The target is hydroxyisourate hydrolase.

Target sequence: MLAERRRFRLPWRHAQGRDMMAGGISIHAVDVASGRPAQGLRVEIWRIDPDSSRIADGRLGANGVLDHPIVQGAGVTAGEYEVLFHLGEFFADSDGFLTVTPFRFRIKNVDEHFHLPLKFTRWGYSLFRGA

Starting binder sequence: GMSRDEQLDELHDRVLAEVEALLRERGVRPPKGVFHAFVIFDGEIDLRVAADDPEILRAVTELRSRLIREFVRRVARQ

This is the structural model for those sequences.
């Protein structure tokens, strides 16, 4: 397997979110090939620094959204987080390339909400931090 | 006009669609030897691709780089 990685800087700063509600982490996922919400995709959310703790483990609903108290901030403190998307299980394809896809990020301000829209196919994924 | 989040969402849609179209045109079938990620976080664009075929690797790398350069030019004119 050969690999390439490229990085670019955008010419603007990330805009601050408009929602001043208490923090939390929300997940919305779409299987781009089918165009359907990723109903049943297993998602785990771990705080991995300062210590390792699984804060959420759930399956996305019919709308592709995680329904868990973490969305309203339950269990969220400052630290480093890792979200695990169980894409291999979702495709139910033992020959598939994707298995468990991690995404890591840091939370410094627990009052800030982190919306994570995931789009994926069998070949890969796309993610950005939503406002 | 479009917000920054809307522009980013549109870019992500376009990149995923264009890469999928390229892979289909080249006869690459899931789960065959290609992985790509397209992440934008805190103003940084991070593009990763891995492939068994060096020609596929080059083609996907070139396509995504072109789309990103076009996007950056458009944003810079605003």
């Amino acid at each position: 397997m050969l690999a390439e990685r490229r990085r670019f800087r955008l010419p603007w700063r990330h805009a601050q979110g408009r929602d001043m509600m208490a923090g939390g982490i929300s997940i919305h996922a779409v299987d781009v090939a089918s165009g359907r919400p990723a109903q049943g995709l297993r998602v785990e959310i771990w705080r991995i620094d300062p210590d390792s703790s699984r804060i959420a483990d759930g399956r996305l609903g019919a709308n592709g959204v995680l329904d868990h108290p973490i969305v309203q901030g339950a269990g969220v403190t400052a630290g480093e987080y890792e979200v695990l998307f169980h894409l291999g299980e979702f495709f139910a394809d033992s020959d598939g390339f994707l298995t468990v896809t991690p995404f890591r990020f840091r939370i410094k301000n627990v009052d800030e909400h982190f919306h994570l829209p995931l789009k994926f196919t069998r070949w890969g994924y796309s993610l950005f931090r939503g406002a | 006009g479009m917000s920054r989040d809307e522009q980013l969402d549109e870019l992500h849609d376009r990149v995923l669609a264009e890469v999928e179209a390229l892979l289909r045109e080249r006869g690459v079938r899931p789960p065959k030897g290609v992985f790509h990620a397209f992440v934008i976080f805190d103003g940084e664009i991070d593009l990763r691709v891995a492939a068994d075929d060096p020609e596929i690797l080059r083609a996907v790398t070139e396509l995504r780089s072109r789309l990103i350069r076009e996007f950056v030019r458009r944003v810079a004119r605003q």

All structures and effects described here come from computational prediction and assessment of the binding interface, not from measurement.

With binder Arg29 replaced by Lys, Ile45 by Arg and Arg48 by His, the first candidate is predicted to bind far worse than its parent, the starting design. It has no reliable pose. In the parent, Ile45 in strand 2 pairs its backbone with target Phe8 and rests against target Phe8 and Leu10. A charge probably suits this hydrophobic site poorly, although the replacements at loop position 29 and strand position 48 may contribute.

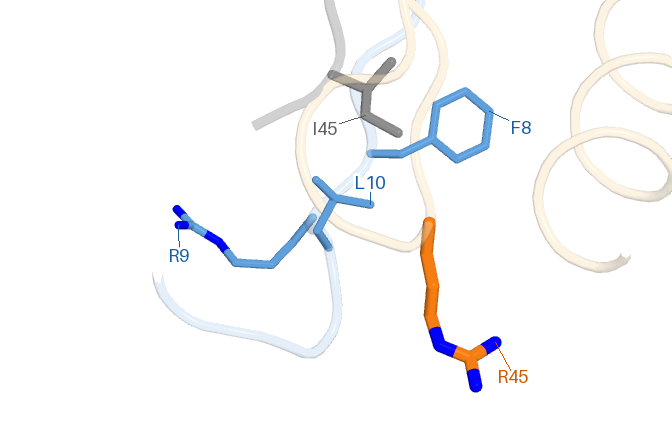
Ile45 to Arg, laid onto the parent's pose near target Phe8, Arg9 and Leu10, with the old side chain gray, the new one orange and target residues blue. Only one of the repeated predictions is pictured each time, with dashes for its possible hydrogen bonds; some don't hold up in repeat predictions, and the text doesn't count them.

Benchmarked against the parent, the candidate with His12 to Ser, Ile40 to Val and Val72 to Leu ranks higher for predicted binding and becomes the new parent. Ser12 in helix 1 gives up the histidine's hydrogen bond to target Ser126, while Val40 keeps the backbone pairing of strand 1. Leu72 in helix 2 reaches target Phe8 and Leu10, where valine had no stable contact. This added hydrophobic packing is a plausible source of the gain, but it is not tested separately.

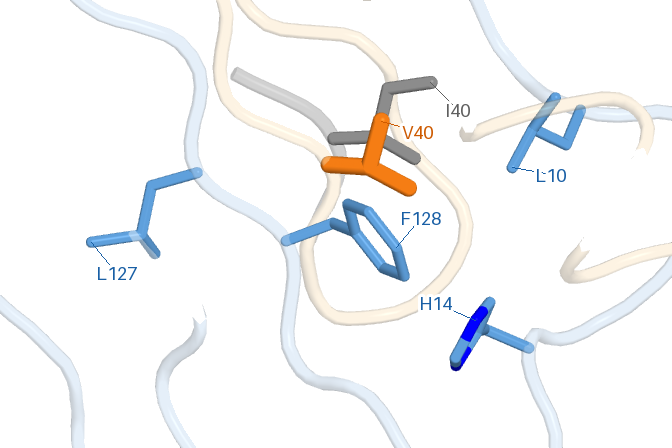
Ile40 to Val, with target Leu10, His14, Leu127 and Phe128.

The complex carrying Phe35 to Tyr and Glu44 to Tyr is predicted to be far weaker than the parent's. No dependable pose emerges. Phe35 in strand 1 had nestled among target Phe97, Leu98, Trp123 and Tyr125, where an added hydroxyl may be hard to accommodate. Replacing Glu44 in strand 2 also removes an acid beside target Arg9.

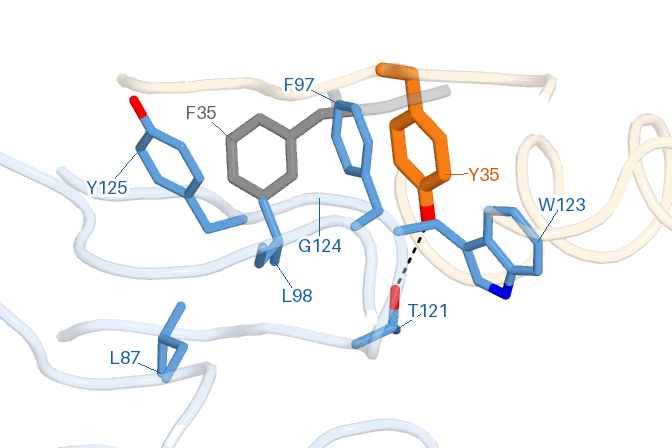
Phe35 to Tyr, with target residues including Phe97, Leu98, Trp123 and Tyr125.

Predicted binding is severely impaired by Arg48 to Gln, Val49 to Asn and Ala51 to Leu. The binder's placement becomes uncertain. All three lie in strand 2, where the backbones of Val49 and Ala51 pair with target Glu4 and Leu2. Asparagine favors strands less than valine does, which may outweigh any relief from removing the positive charge beside target Arg5.

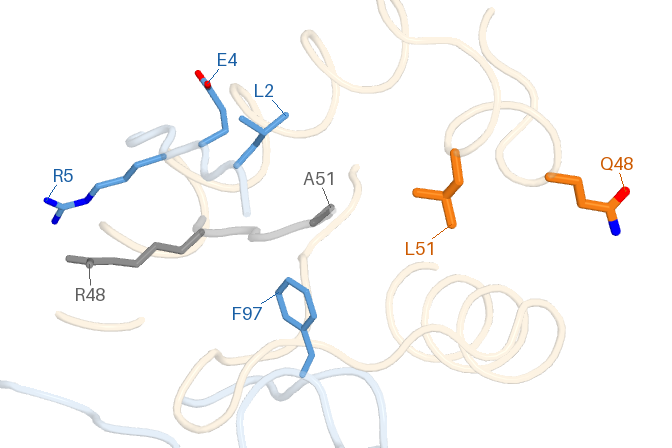
Arg48 to Gln and Ala51 to Leu, laid onto the parent's pose near target Leu2, Glu4, Arg5 and Phe97.

The candidate with Leu16 to Met and Leu47 to Phe is expected to bind less tightly than the parent. Met16 in helix 1 keeps the leucine's contacts with target Tyr125 and Ser126 and adds target Val32 and Phe120. Phe47 retains its strand pairing and adds packing against target Arg6. A few contacts lapse elsewhere, but the local gains do not explain the decline.

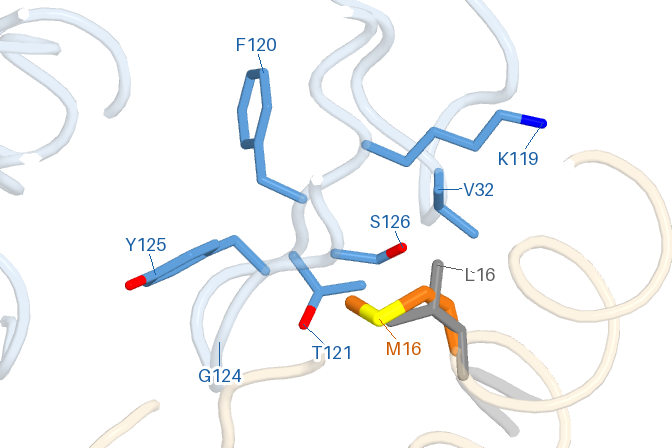
Leu16 to Met, with target residues including Val32, Phe120, Tyr125 and Ser126.

With Leu16 to Phe, Ala37 to Tyr and Leu72 to Ile, the binder ends up with weaker predicted binding. Phe16 spreads onto target Val32, Lys119 and Thr121, whereas Tyr37 in strand 1 meets only target Tyr125, as alanine did. Ile72 keeps target Phe8 but loses target Leu10. Leucine's shape may therefore suit position 72 better, although the two new rings could also be responsible.

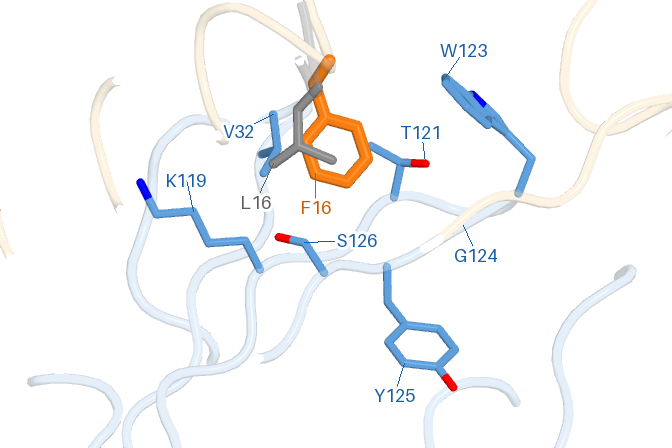
Leu16 to Phe, with target residues including Val32, Lys119, Thr121 and Tyr125.

Against the parent, the candidate with Ala37 to Gly, Val49 to Asn and Leu57 to Pro ranks far lower for predicted binding. The complex cannot be modelled with confidence. Leu57 in helix 2 had covered target Leu2, Ala3 and Glu4, and proline is likely to distort that helix. Glycine and asparagine may also loosen the two strands that pair with the target.

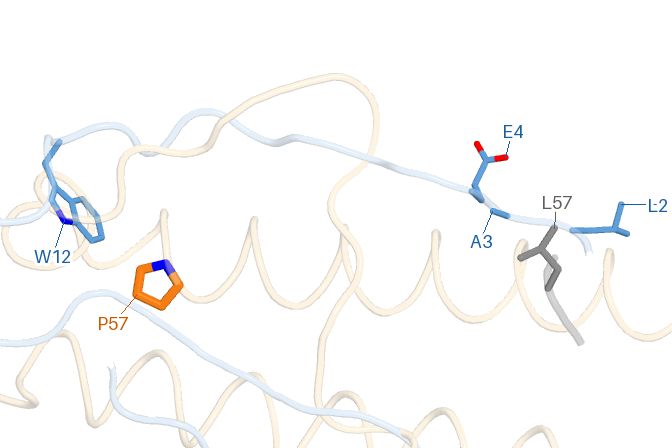
Leu57 to Pro, laid onto the parent's pose, with target Leu2, Ala3, Glu4 and Trp12.

The complex formed after Arg29 to Phe, Pro31 to Trp and Arg48 to Asp is computed to be less tight than the parent's. Asp48 turns a like-charge encounter with target Arg5 into a salt bridge, yet the candidate does not benefit overall. In the loop, Phe29 has no lasting target contact, and Trp31 lies against target Thr121 and Trp123 instead of target Asp93 and Gly96. Losing proline's rigidity may offset the better charge match.

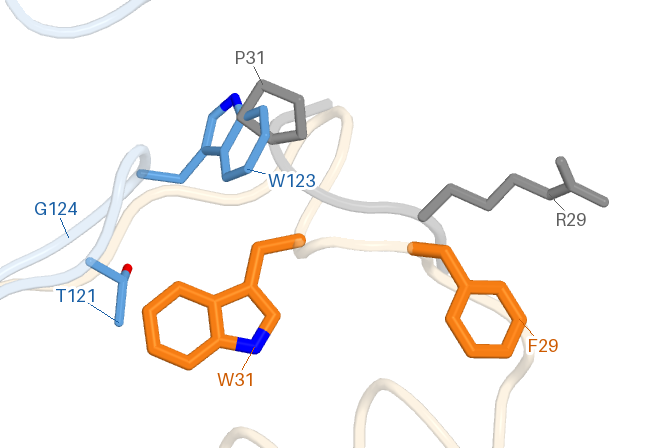
Pro31 to Trp and Arg29 to Phe, with the old binder laid onto the new pose near target Thr121, Trp123 and Gly124.

Modelled binding is impaired by His36 to Ser, Ala37 to Gly and Leu47 to Phe. Ser36 keeps the backbone hydrogen bonds of strand 1 but loses the histidine's packing against target Trp123 and Gly124. Gly37 only grazes target Tyr125, and Phe47 trades side-chain contact with target Phe8 for target Arg6. Backbone pairing appears insufficient to make up for the lost packing.

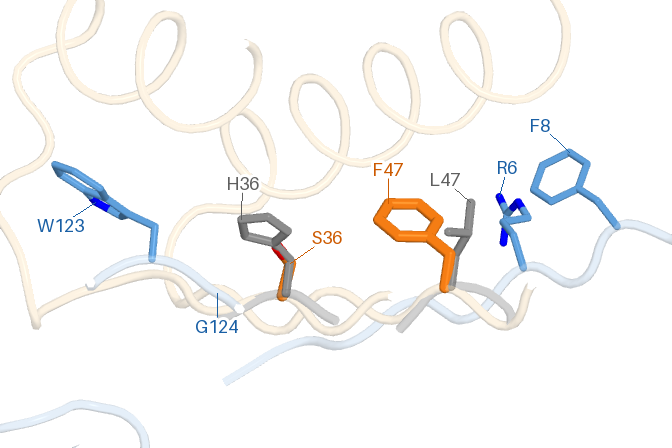
Leu47 to Phe and His36 to Ser, with target Arg6, Phe8, Trp123 and Gly124.

The candidate with Arg4 to Glu, Val39 to Glu and Phe41 to Val is expected to bind more tightly than the parent, and it is carried forward. Glu39 in strand 1 keeps the valine's contacts with target Phe103 and Tyr125 and adds a hydrogen bond to that tyrosine. Glu4 in helix 1 still rests on target Trp12, while Val41 retains only target Phe103 from a wider, largely aromatic patch. The new hydrogen bond may help, as may added negative charge facing arginine-rich target segments.

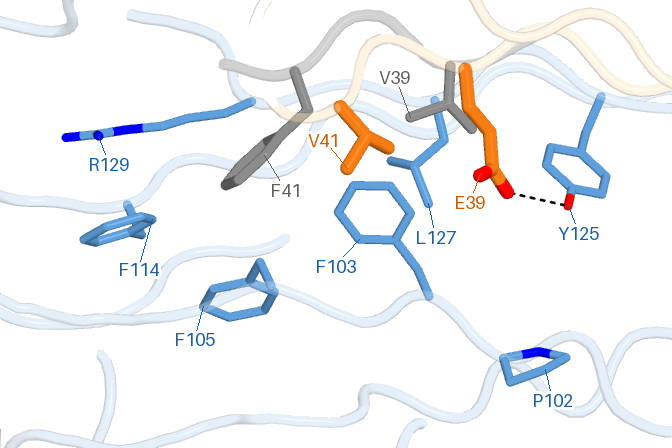
Val39 to Glu and Phe41 to Val, with target residues including Phe103, Phe105, Tyr125 and Arg129.

With Glu4 returned to Arg and Glu39 changed to Ile, the binder is predicted to bind far worse. Both positions keep their packing partners, but the hydrogen bond from position 39 to target Tyr125 disappears, as does one between binder Glu20 and target Thr121. This supports the value of at least one of the replaced glutamates without showing which.

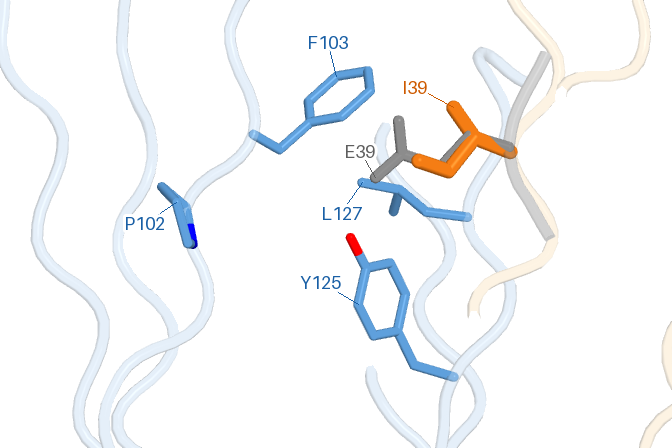
Glu39 to Ile, with target Pro102, Phe103, Tyr125 and Leu127.

Benchmarked against the parent, the candidate with Glu39 to Phe and Phe71 to Val ranks far lower for predicted binding. It yields no trustworthy pose. Phenylalanine cannot reproduce the glutamate's hydrogen bond to target Tyr125, and valine removes the ring that helix 2 set against target Trp12. Either loss could matter.

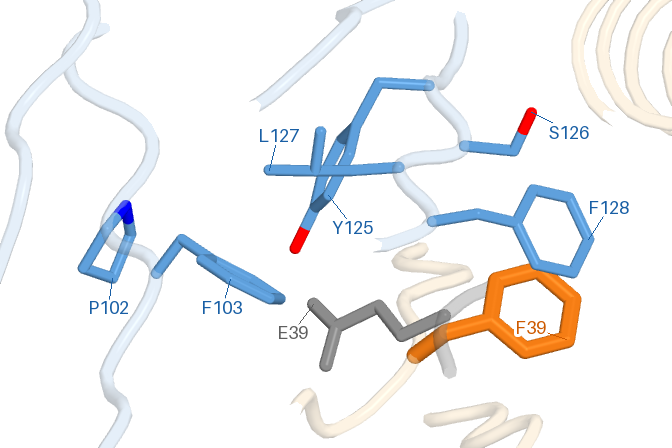
Glu39 to Phe, with target residues including Phe103, Tyr125 and Leu127.

The complex with Asp9 to Glu, Ala17 to Arg and His36 to Leu is modelled as much weaker than the parent's. In helix 1, Glu9 touches target Phe128 but lacks the aspartate's salt bridge to target Lys119, while Arg17 gains a hydrogen bond to the backbone of target Val32. Leu36, like serine earlier, keeps the strand pairing but loses packing against target Trp123 and Gly124. The flat histidine ring may fit this surface better than either substitute.

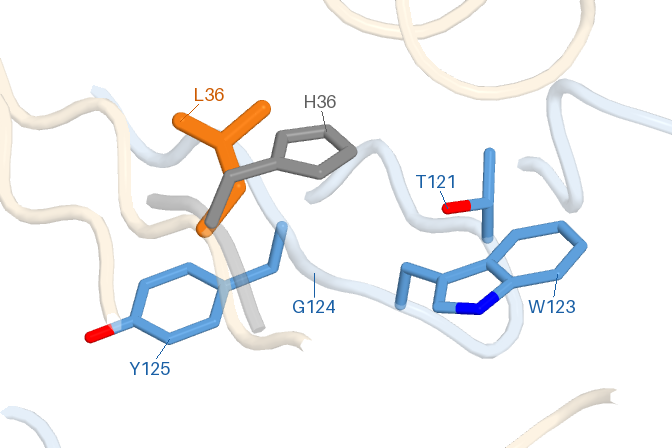
His36 to Leu, with target Thr121, Trp123, Gly124 and Tyr125.

Predicted binding is improved by Asp13 to Ala and Phe38 to Met, and this candidate becomes the parent. Ala13 in helix 1 still touches target Lys119 but gives up its salt bridge. Met38 keeps the strand pairing and contact with target Ser126 while releasing target Phe128, which binder Asp5 and Asp9 now contact. Helix 1 may settle more favorably, since the local losses do not themselves explain the gain.

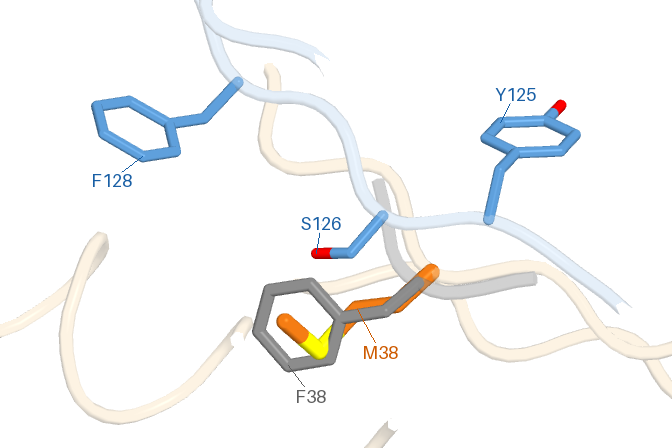
Phe38 to Met, with target Tyr125, Ser126 and Phe128.

The candidate with Leu16 to His and Phe35 to Asp is expected to bind far less tightly than the parent. His16 gains a hydrogen bond to target Ser126 but loses target Lys119 and Phe120. Asp35 leaves target Phe97, Leu98 and Tyr125 and merely brushes target Trp123 and Gly124. Polar side chains probably compensate poorly for the hydrophobic packing lost at these sites.

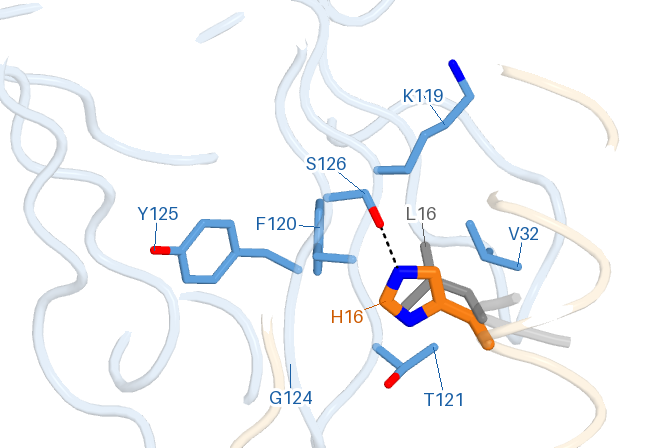
Leu16 to His, with target residues including Val32, Lys119, Phe120 and Ser126.

With Arg29 to Glu, Phe35 to Val and Ile68 to Val, the binder ends up with far weaker predicted binding. No credible pose is obtained. The valines shrink the side chains that met target Phe97, Leu98 and Tyr125 from strand 1 and target Phe8 from helix 2. Hydrophobic character without sufficient reach may be inadequate, although the charge reversal in the loop could also contribute.

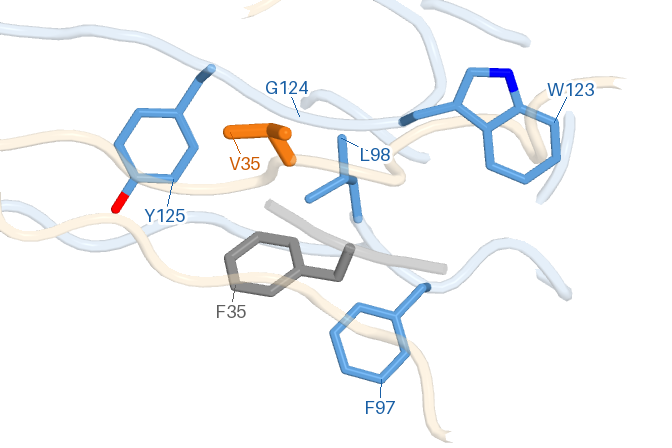
Phe35 to Val, laid onto the parent's pose near target Phe97, Leu98, Trp123 and Tyr125.

The best design overall combines Arg4 to Glu, His12 to Ser, Asp13 to Ala, Phe38 to Met, Val39 to Glu, Ile40 to Val, Phe41 to Val and Val72 to Leu. It is predicted to bind far better than the starting design, and its interface is modelled with confidence.

Final binder sequence: GMSEDEQLDELSARVLAEVEALLRERGVRPPKGVFHAMEVVDGEIDLRVAADDPEILRAVTELRSRLIREFLRRVARQ

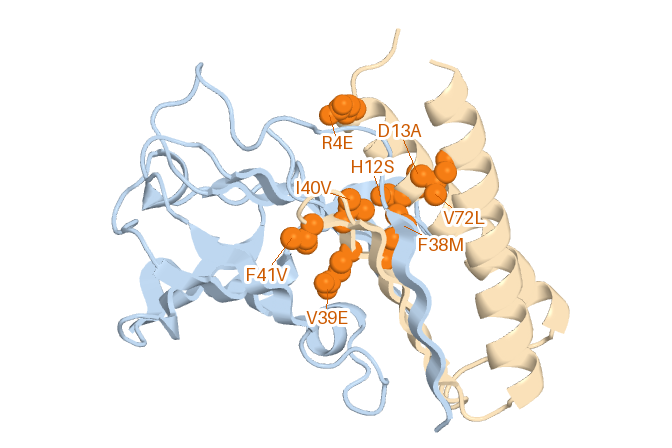
The whole final complex, with the target pale blue, the binder pale orange and side chains that differ from the start as orange spheres.

The predictions favor a binder that pairs strand 1 with target Trp123 to Leu127 and strand 2 with target Leu2 to Phe8. Around this backbone pairing, they favor Phe35 against target Phe97 and Leu98, His36 against target Trp123, and Leu16 near target Val32 and Tyr125. Hydrophobic Ile45, Leu47, Ile68, Phe71 and Leu72 cover target Phe8, Leu10 and Trp12. The favored polar partners are Asp9 for target Lys119 and Glu39 for target Tyr125, while Ser12, Ala13 and Val41 show that smaller side chains are acceptable at some sites.

The predictions disfavor charges at the hydrophobic positions, glycine or asparagine in the paired strands, proline within helix 2, and bulk added merely to widen contact. Because every candidate combines replacements, these preferences for individual positions remain inferences.